# Reading a minibinder interface, mutant by mutant

The target is a ferritin/DPS domain-containing protein from Caudoviricetes.

Target sequence: MVTIQEETAVKMRSLLASLTVFYQKTHVYHWDLVGRSFNQLHAFFEELYNEAVKNTDAVAERLRQANIRTNLSLTEAVRLSGVEDDVSAESDEEMVTDLIRSLAILTALQTEIFMEANDANDYVTADLMTQLTKQADFNSWFLTSWKENR

Starting binder: SNKERAKELIKAVKELKKAGAKDQSQLEAILSFLESKYNDDEFDDDSPLNQFRLDMIANFVEEQIEKLAQ

Predicted complex (target, then binder):
Amino acid sequence: MVTIQEETAVKMRSLLASLTVFYQKTHVYHWDLVGRSFNQLHAFFEELYNEAVKNTDAVAERLRQANIRTNLSLTEAVRLSGVEDDVSAESDEEMVTDLIRSLAILTALQTEIFMEANDANDYVTADLMTQLTKQADFNSWFLTSWKENR
Amino acid sequence: SNKERAKELIKAVKELKKAGAKDQSQLEAILSFLESKYNDDEFDDDSPLNQFRLDMIANFVEEQIEKLAQ
């Protein structure tokens, strides 16, 4: 019964891929984190990648409601992702800067999907994108505030 | 405690919104976050993450108060 436009579904698979890469990047940063802010950022990165998993599930479940297979292998996730498969950041500040950039990439894609879904009267998909963007903006605000108040 | 800090910040954010602080959408996002977590008892511990979030919100609230005083 749920119908999603084909071009929007392509973007939703790209978002799913981008969240997958974001999850791995944030998880690696959680493992490799060092510095004076360890206790704060270690826990914050854990929350970020756990939230990314929940968001991945939400996007995948929406596609499945429209009878669209995800079939997203790790190779396909890297290929389709707007978020870069790069974990070369070493300092806490470099990690935070990279995560802020990654969140902006996610938000831009979510906005594109929102616009298309809204134009197609797919308000459930549009609402999901609003929820994901609210989370990304709030997390970006905290990371930006951390950088500014170091 | 983190629970008491959150309660005080909820009140402060509501007062800033009523007073016409410029960053209304950010204040609304903060209020929604604080009320959701407070009502779900997620501030009952003193975890470093909760302390981090409350510190950042407190700094933002203080900056908004200073901007209104100008």

Nothing here was measured: all structures and effects on binding are a model's predictions.

## The binder's second and third helices

What does A29F/R53T do to predicted affinity? It lowers it sharply. In the starting binder, our first parent, A29 in helix 2 grazes the target's F138, while R53 in helix 3 lies against target F44 and F142 and forms a salt bridge with E47. The mutant cannot be placed reliably, and either mutation could be responsible.

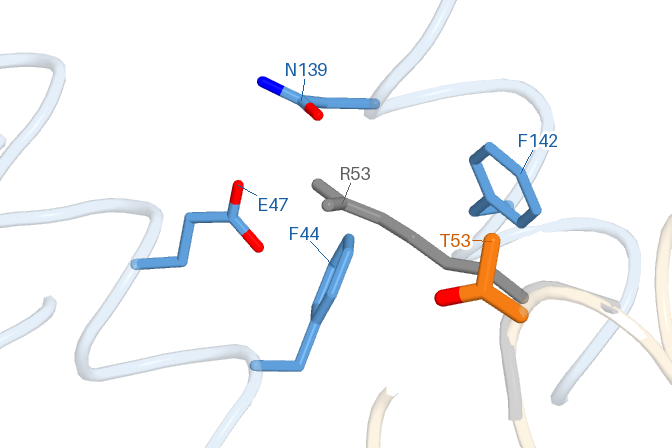
R53T overlaid on the parent's pose near target F44, E47 and F142, with the old side chain gray, the new orange and target residues blue. Each close-up shows one of several predicted models, with close polar atoms joined by dashes; some don't hold up in repeat predictions, and the text doesn't count them.

Does A29I raise, lower or preserve predicted binding? It raises it greatly. Isoleucine packs against the target's D137 and F138, and binder I57 now reaches F138 too. The larger hydrophobic side chain probably fills space that alanine leaves empty. This mutant becomes the parent.

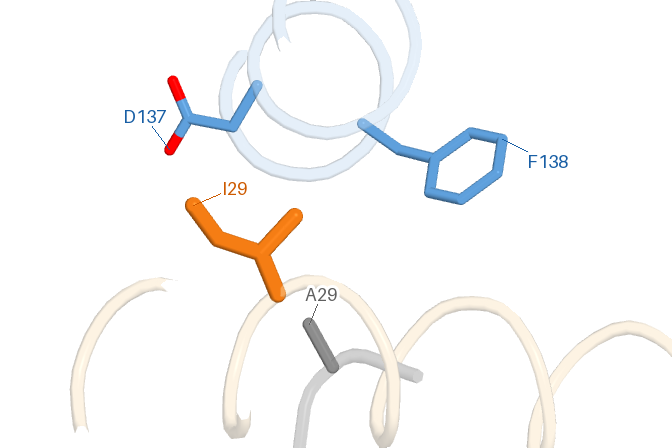
A29I beside target D137 and F138.

Would V13I/K22I/I29A make the modelled binding worse or better? Worse. Positions 13, in helix 1, and 22, in a loop, stay clear of the target. Alanine at 29 keeps target F138 but gives up D137, the likeliest cause, despite a new salt bridge from binder E28 to target K134.

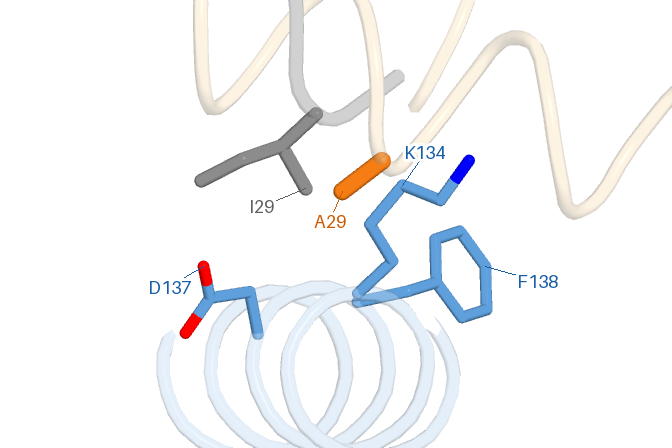
I29A with target K134, D137 and F138.

Is the F52P mutant predicted to be the better binder? No, far worse. The parent's F52 rests against target Q40, F142 and W146, whereas the mutant has no dependable pose. Proline removes the aromatic ring and probably disturbs helix 3, since it lacks a backbone NH to hydrogen-bond with.

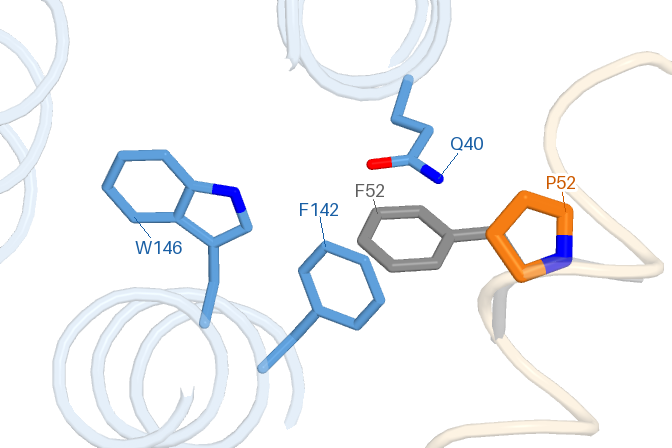
F52P laid onto the parent's pose, near target Q40, F142 and W146.

## Around the target's W141 and F138

Could I30V/E63K cost the binder some grip? No, the predicted grip tightens. Valine keeps isoleucine's contact with target W141. In helix 3, K63 hydrogen-bonds to target N149, where glutamate made no lasting contact, and binder Q26 gains a hydrogen bond to W141. Binder K37 and R53 lose their salt bridges to target E47, which suggests these are dispensable. Both mutations pass into the new parent, with credit undivided.

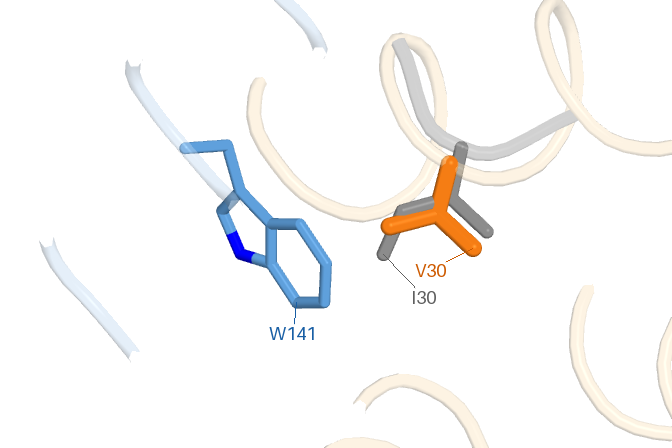
I30V against target W141.

Is predicted binding better after Q26K/K63E/K67E? No, much worse. K26 in helix 2 still touches target W141 but without glutamine's hydrogen bond, and E63 drops the bond to target N149. Position 67 makes no steady contact either way. The lost bonds may both matter.

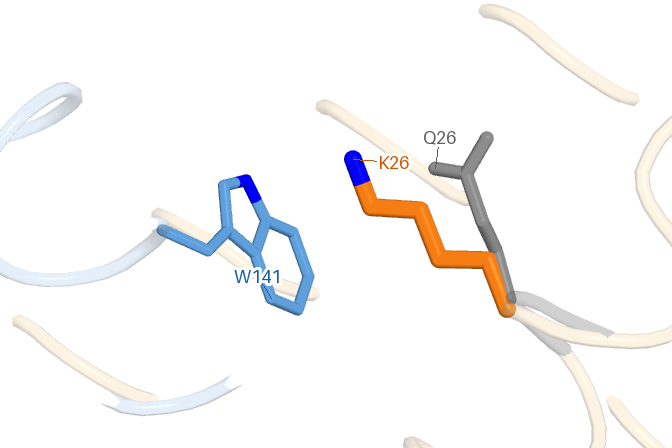
Q26K at target W141, with the old binder laid onto the new pose.

What does Q26F do to computed affinity? It lowers it steeply. The ring reaches target F138 as well as W141, but the hydrogen bond goes. Binder I29, V30 and M56 also lose target D137, W141 and W146, respectively. The added bulk seems to unseat neighbouring side chains.

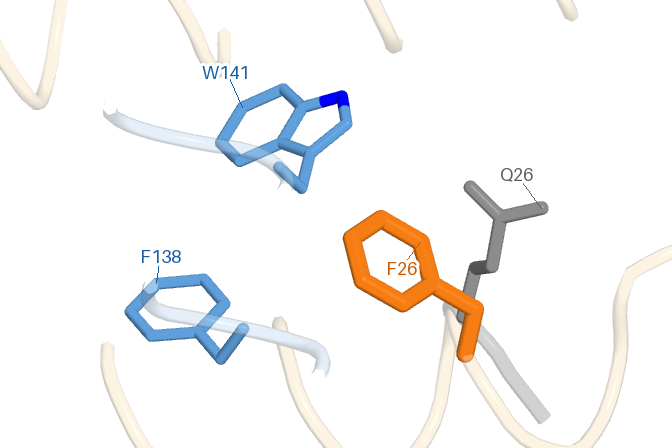
Q26F near target F138 and W141, with the old binder superimposed on the new pose.

Does I29S/S32V raise, lower or preserve modelled binding? It lowers it greatly. Small, polar serine leaves target D137 and only brushes F138, while V32 loses serine's faint touch on target K134. Binder I57 also leaves F138. Thinner packing around that ring is a plausible cause.

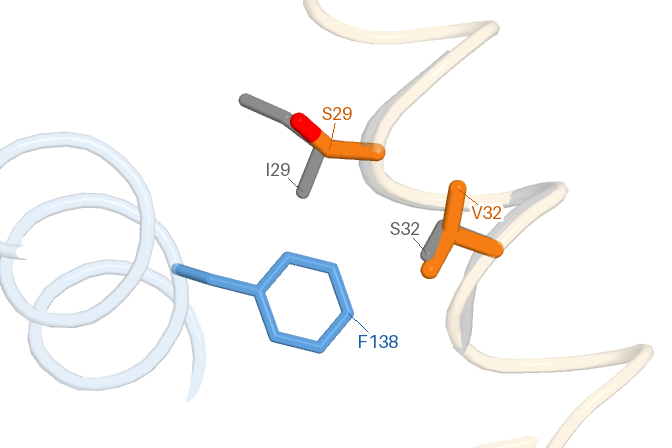
I29S and S32V with target F138, the old binder laid onto the new pose.

## The third helix and the target's aromatic rings

Would R53M make the predicted binding worse or better? Neither, it stays about the same. Arginine here packs against target F142, and flexible, nonpolar methionine adds F44 and F138. Binder F52, however, loses target W146, perhaps cancelling the gain. The parent stays.

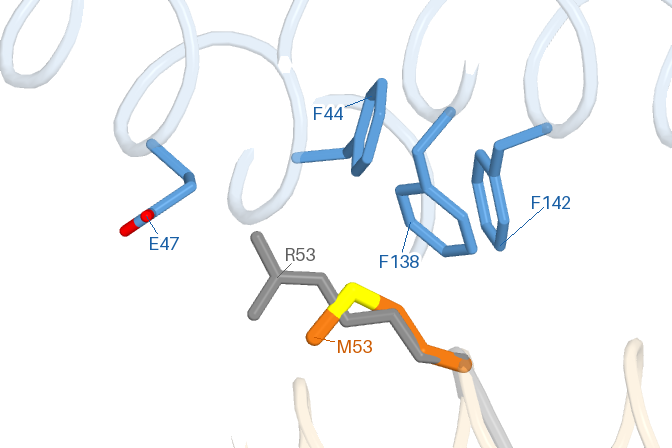
R53M among target F44, E47, F138 and F142.

Is I29A/D41G/R53M predicted to be the better binder? No, far worse. A29 still touches target D137 and F138, M53 meets F44 and F142, and loop position 41 stays out of contact. But binder V30 loses target W141, Q26 its hydrogen bond and M56 target W146. Since R53M alone is neutral, suspicion falls on the smaller residue at 29 or a floppier loop.

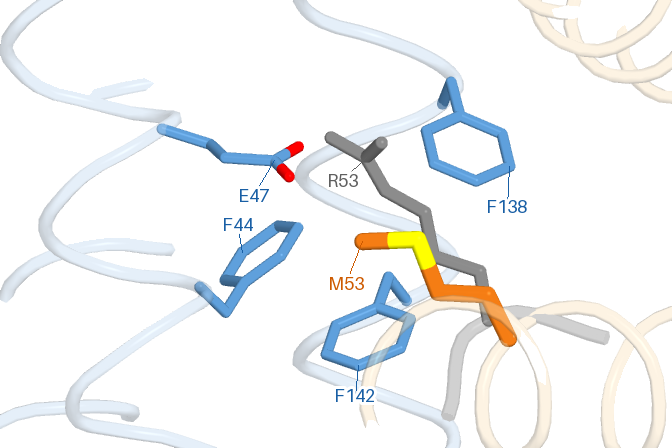
R53M with target F44, E47, F138 and F142.

Could S32A/L49I/F52L cost the binder some grip? Yes, the predicted grip loosens greatly. Position 32 still skims target K134, and position 49 keeps target A43, F44 and E47. Leucine at 52 falls short of target W146, and binder R53 trades target F142 for salt bridges to E47 and E51. These apparently fail to replace packing against aromatic rings.

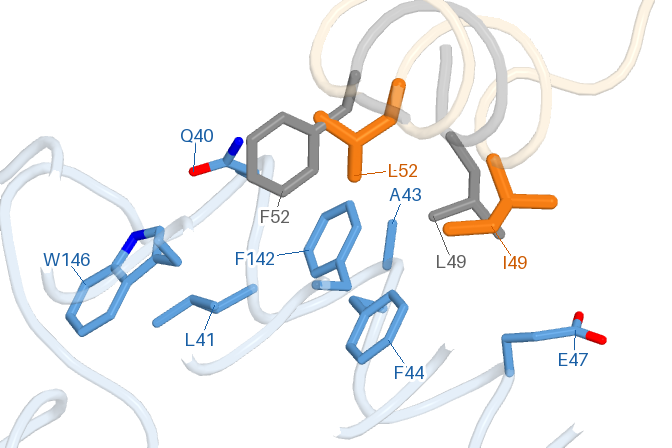
F52L and L49I near target Q40, A43, F44, E47, F142 and W146.

## Across the two contacting helices

Is computed binding better after I29A/V30M/K63E? No, far worse. The parent uses these positions to contact target D137 and F138, W141, and N149, respectively. The mutant's placement is too uncertain to say which contact fails.

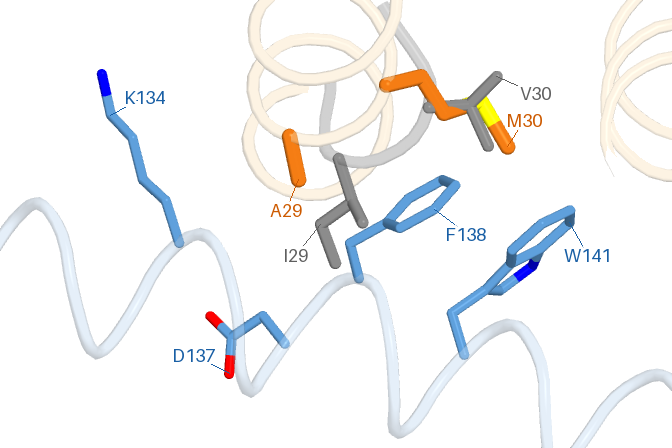
I29A and V30M near target D137, F138 and W141.

What does F33A/F52M do to predicted affinity? It lowers it drastically. F33 in helix 2 covers target F138, and F52 sits against target F142 and W146. No trustworthy pose emerges, plausibly because neither replacement offers a broad, flat ring.

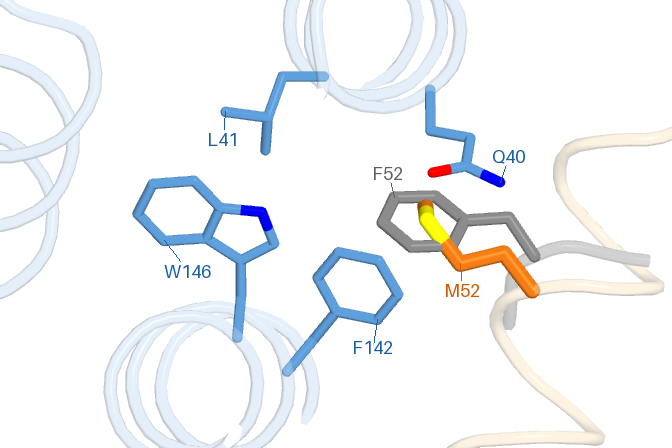
F52M beside target Q40, F142 and W146.

Does V30F/M56N/N59L raise, lower or preserve predicted binding? It lowers it greatly. In the parent, V30 meets target W141, M56 spans target F142, S145 and W146, and N59 grazes target N149. The mutant has no convincing pose. Crowding at 30 or polarity at 56 could be the reason.

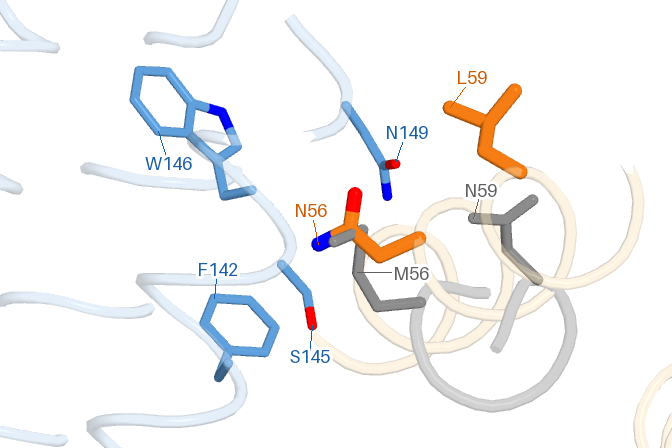
M56N and N59L near target F142, S145, W146 and N149.

Would N50Y make modelled binding worse or better? Much worse. N50 in helix 3 has no steady contact with the target, yet the mutant cannot be positioned with confidence. The contacts do not explain this.

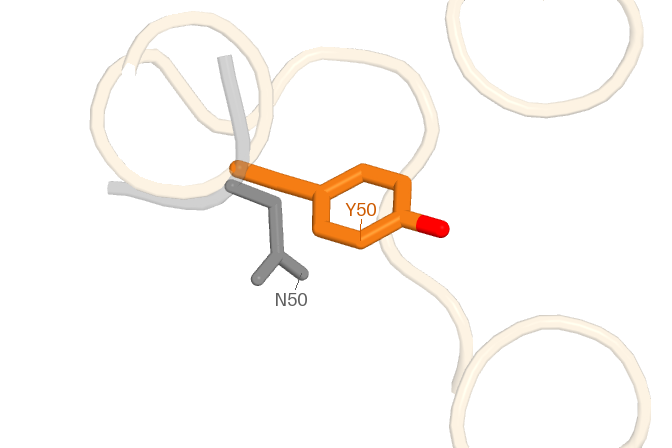
N50Y, with no target residue close enough to draw.

Is F33Y/F60N/K63N predicted to be the better binder? No, far worse. Y33 keeps target F138 and N60 still touches target W141, but N63 misses target N149 and binder Q26 loses its hydrogen bond. A surviving contact can mislead, since asparagine offers tryptophan much less nonpolar surface than phenylalanine does.

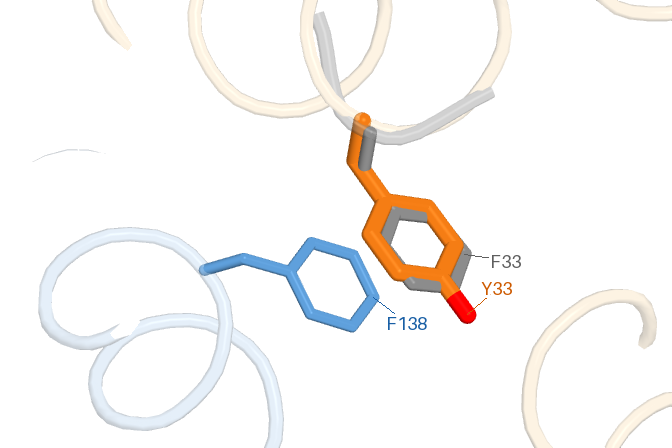
F33Y against target F138.

## From the target's F44 to N149

Could F52L/M56Q cost the binder some grip? Yes, a great deal of its predicted grip. L52 holds target Q40 and F142, while Q56 retains only F142, losing S145. Neither reaches target W146, and uncovering that ring probably contributes.

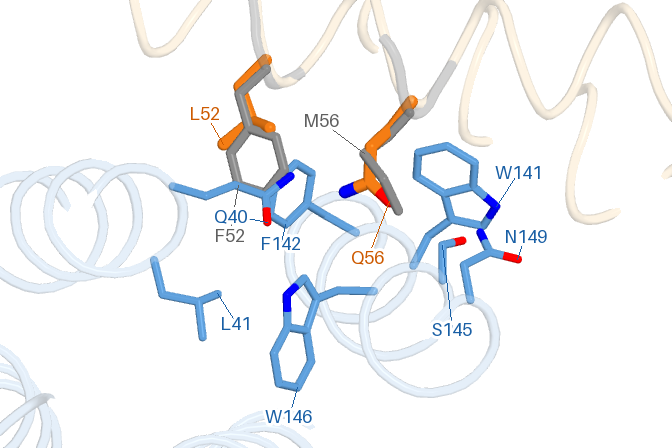
M56Q and F52L near target Q40, F142, S145 and W146.

Is predicted binding better after Q26D/R53M/I65K? Better, yes. D26 packs against target W141 without glutamine's hydrogen bond, so that bond appears inessential. M53 spreads over target F44, F138 and F142, and this time binder F52 keeps target W146. Position 65 in helix 3 stays out of contact. Because R53M alone is neutral, the gain presumably involves another mutation or the combination. This mutant becomes the parent.

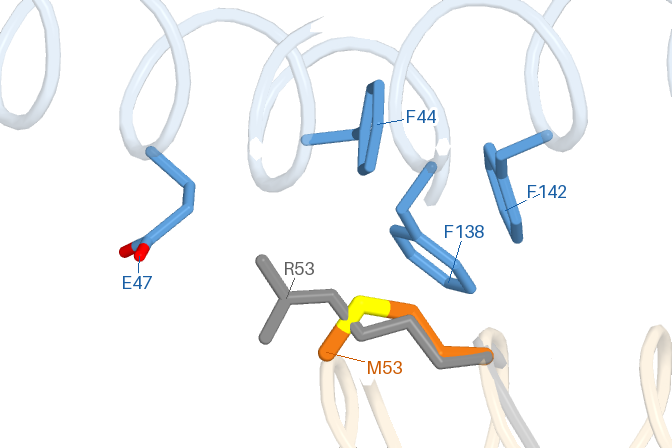
R53M alongside target F44, E47, F138 and F142.

What does I29L/M56E do to computed affinity? It lowers it sharply. L29 keeps target D137 but loses F138, as does binder M53. E56 holds target F142 and gains a hydrogen bond to N149, but gives up S145 and W146. Leucine's different branching may fit poorly, and a charge likely sits badly among the rings.

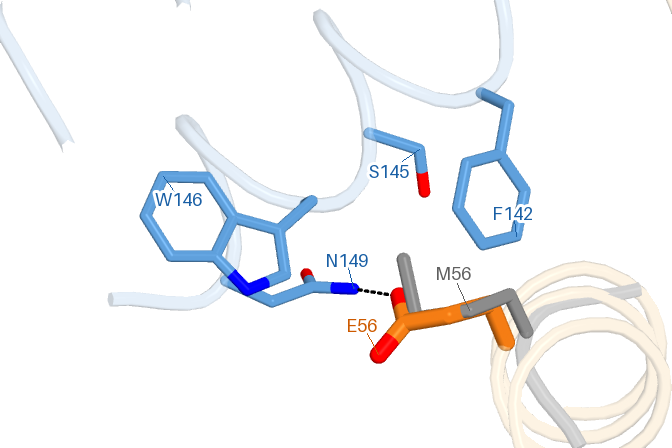
M56E near target F142, S145, W146 and N149.

## What the target wants

The best design carries Q26D/A29I/I30V/R53M/E63K/I65K. It is predicted to bind far better than the start, with a confidently modelled interface.

Final binder: SNKERAKELIKAVKELKKAGAKDQSDLEIVLSFLESKYNDDEFDDDSPLNQFMLDMIANFVEKQKEKLAQ

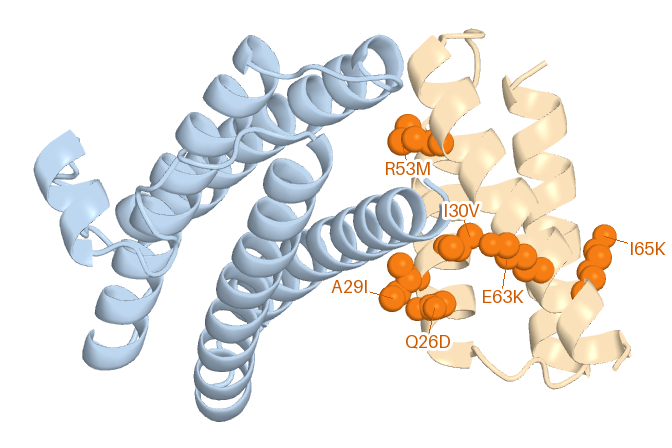
The final complex, with the target pale blue, the binder pale orange and the side chains that differ from the start as orange spheres.

The predictions favor close nonpolar cover of the target's F44, F138, W141, F142 and W146. On binder helix 2, that means isoleucine at 29, the clearest single gain, with valine at 30 and phenylalanine at 33. On helix 3, they favor keeping L49, F52, M56, I57 and F60, with methionine or arginine at 53. At the edges, they favor lysine at 63, reaching target N149, and aspartate or glutamine at 26.

They disfavor phenylalanine at 26, tyrosine at 50 and proline at 52. On weaker evidence from combined mutations, avoid shrinking 29, 33 or 52, enlarging 30, or making 56 or 60 polar. Salt bridges to the target's E47 appear to be no substitute for packing against its rings.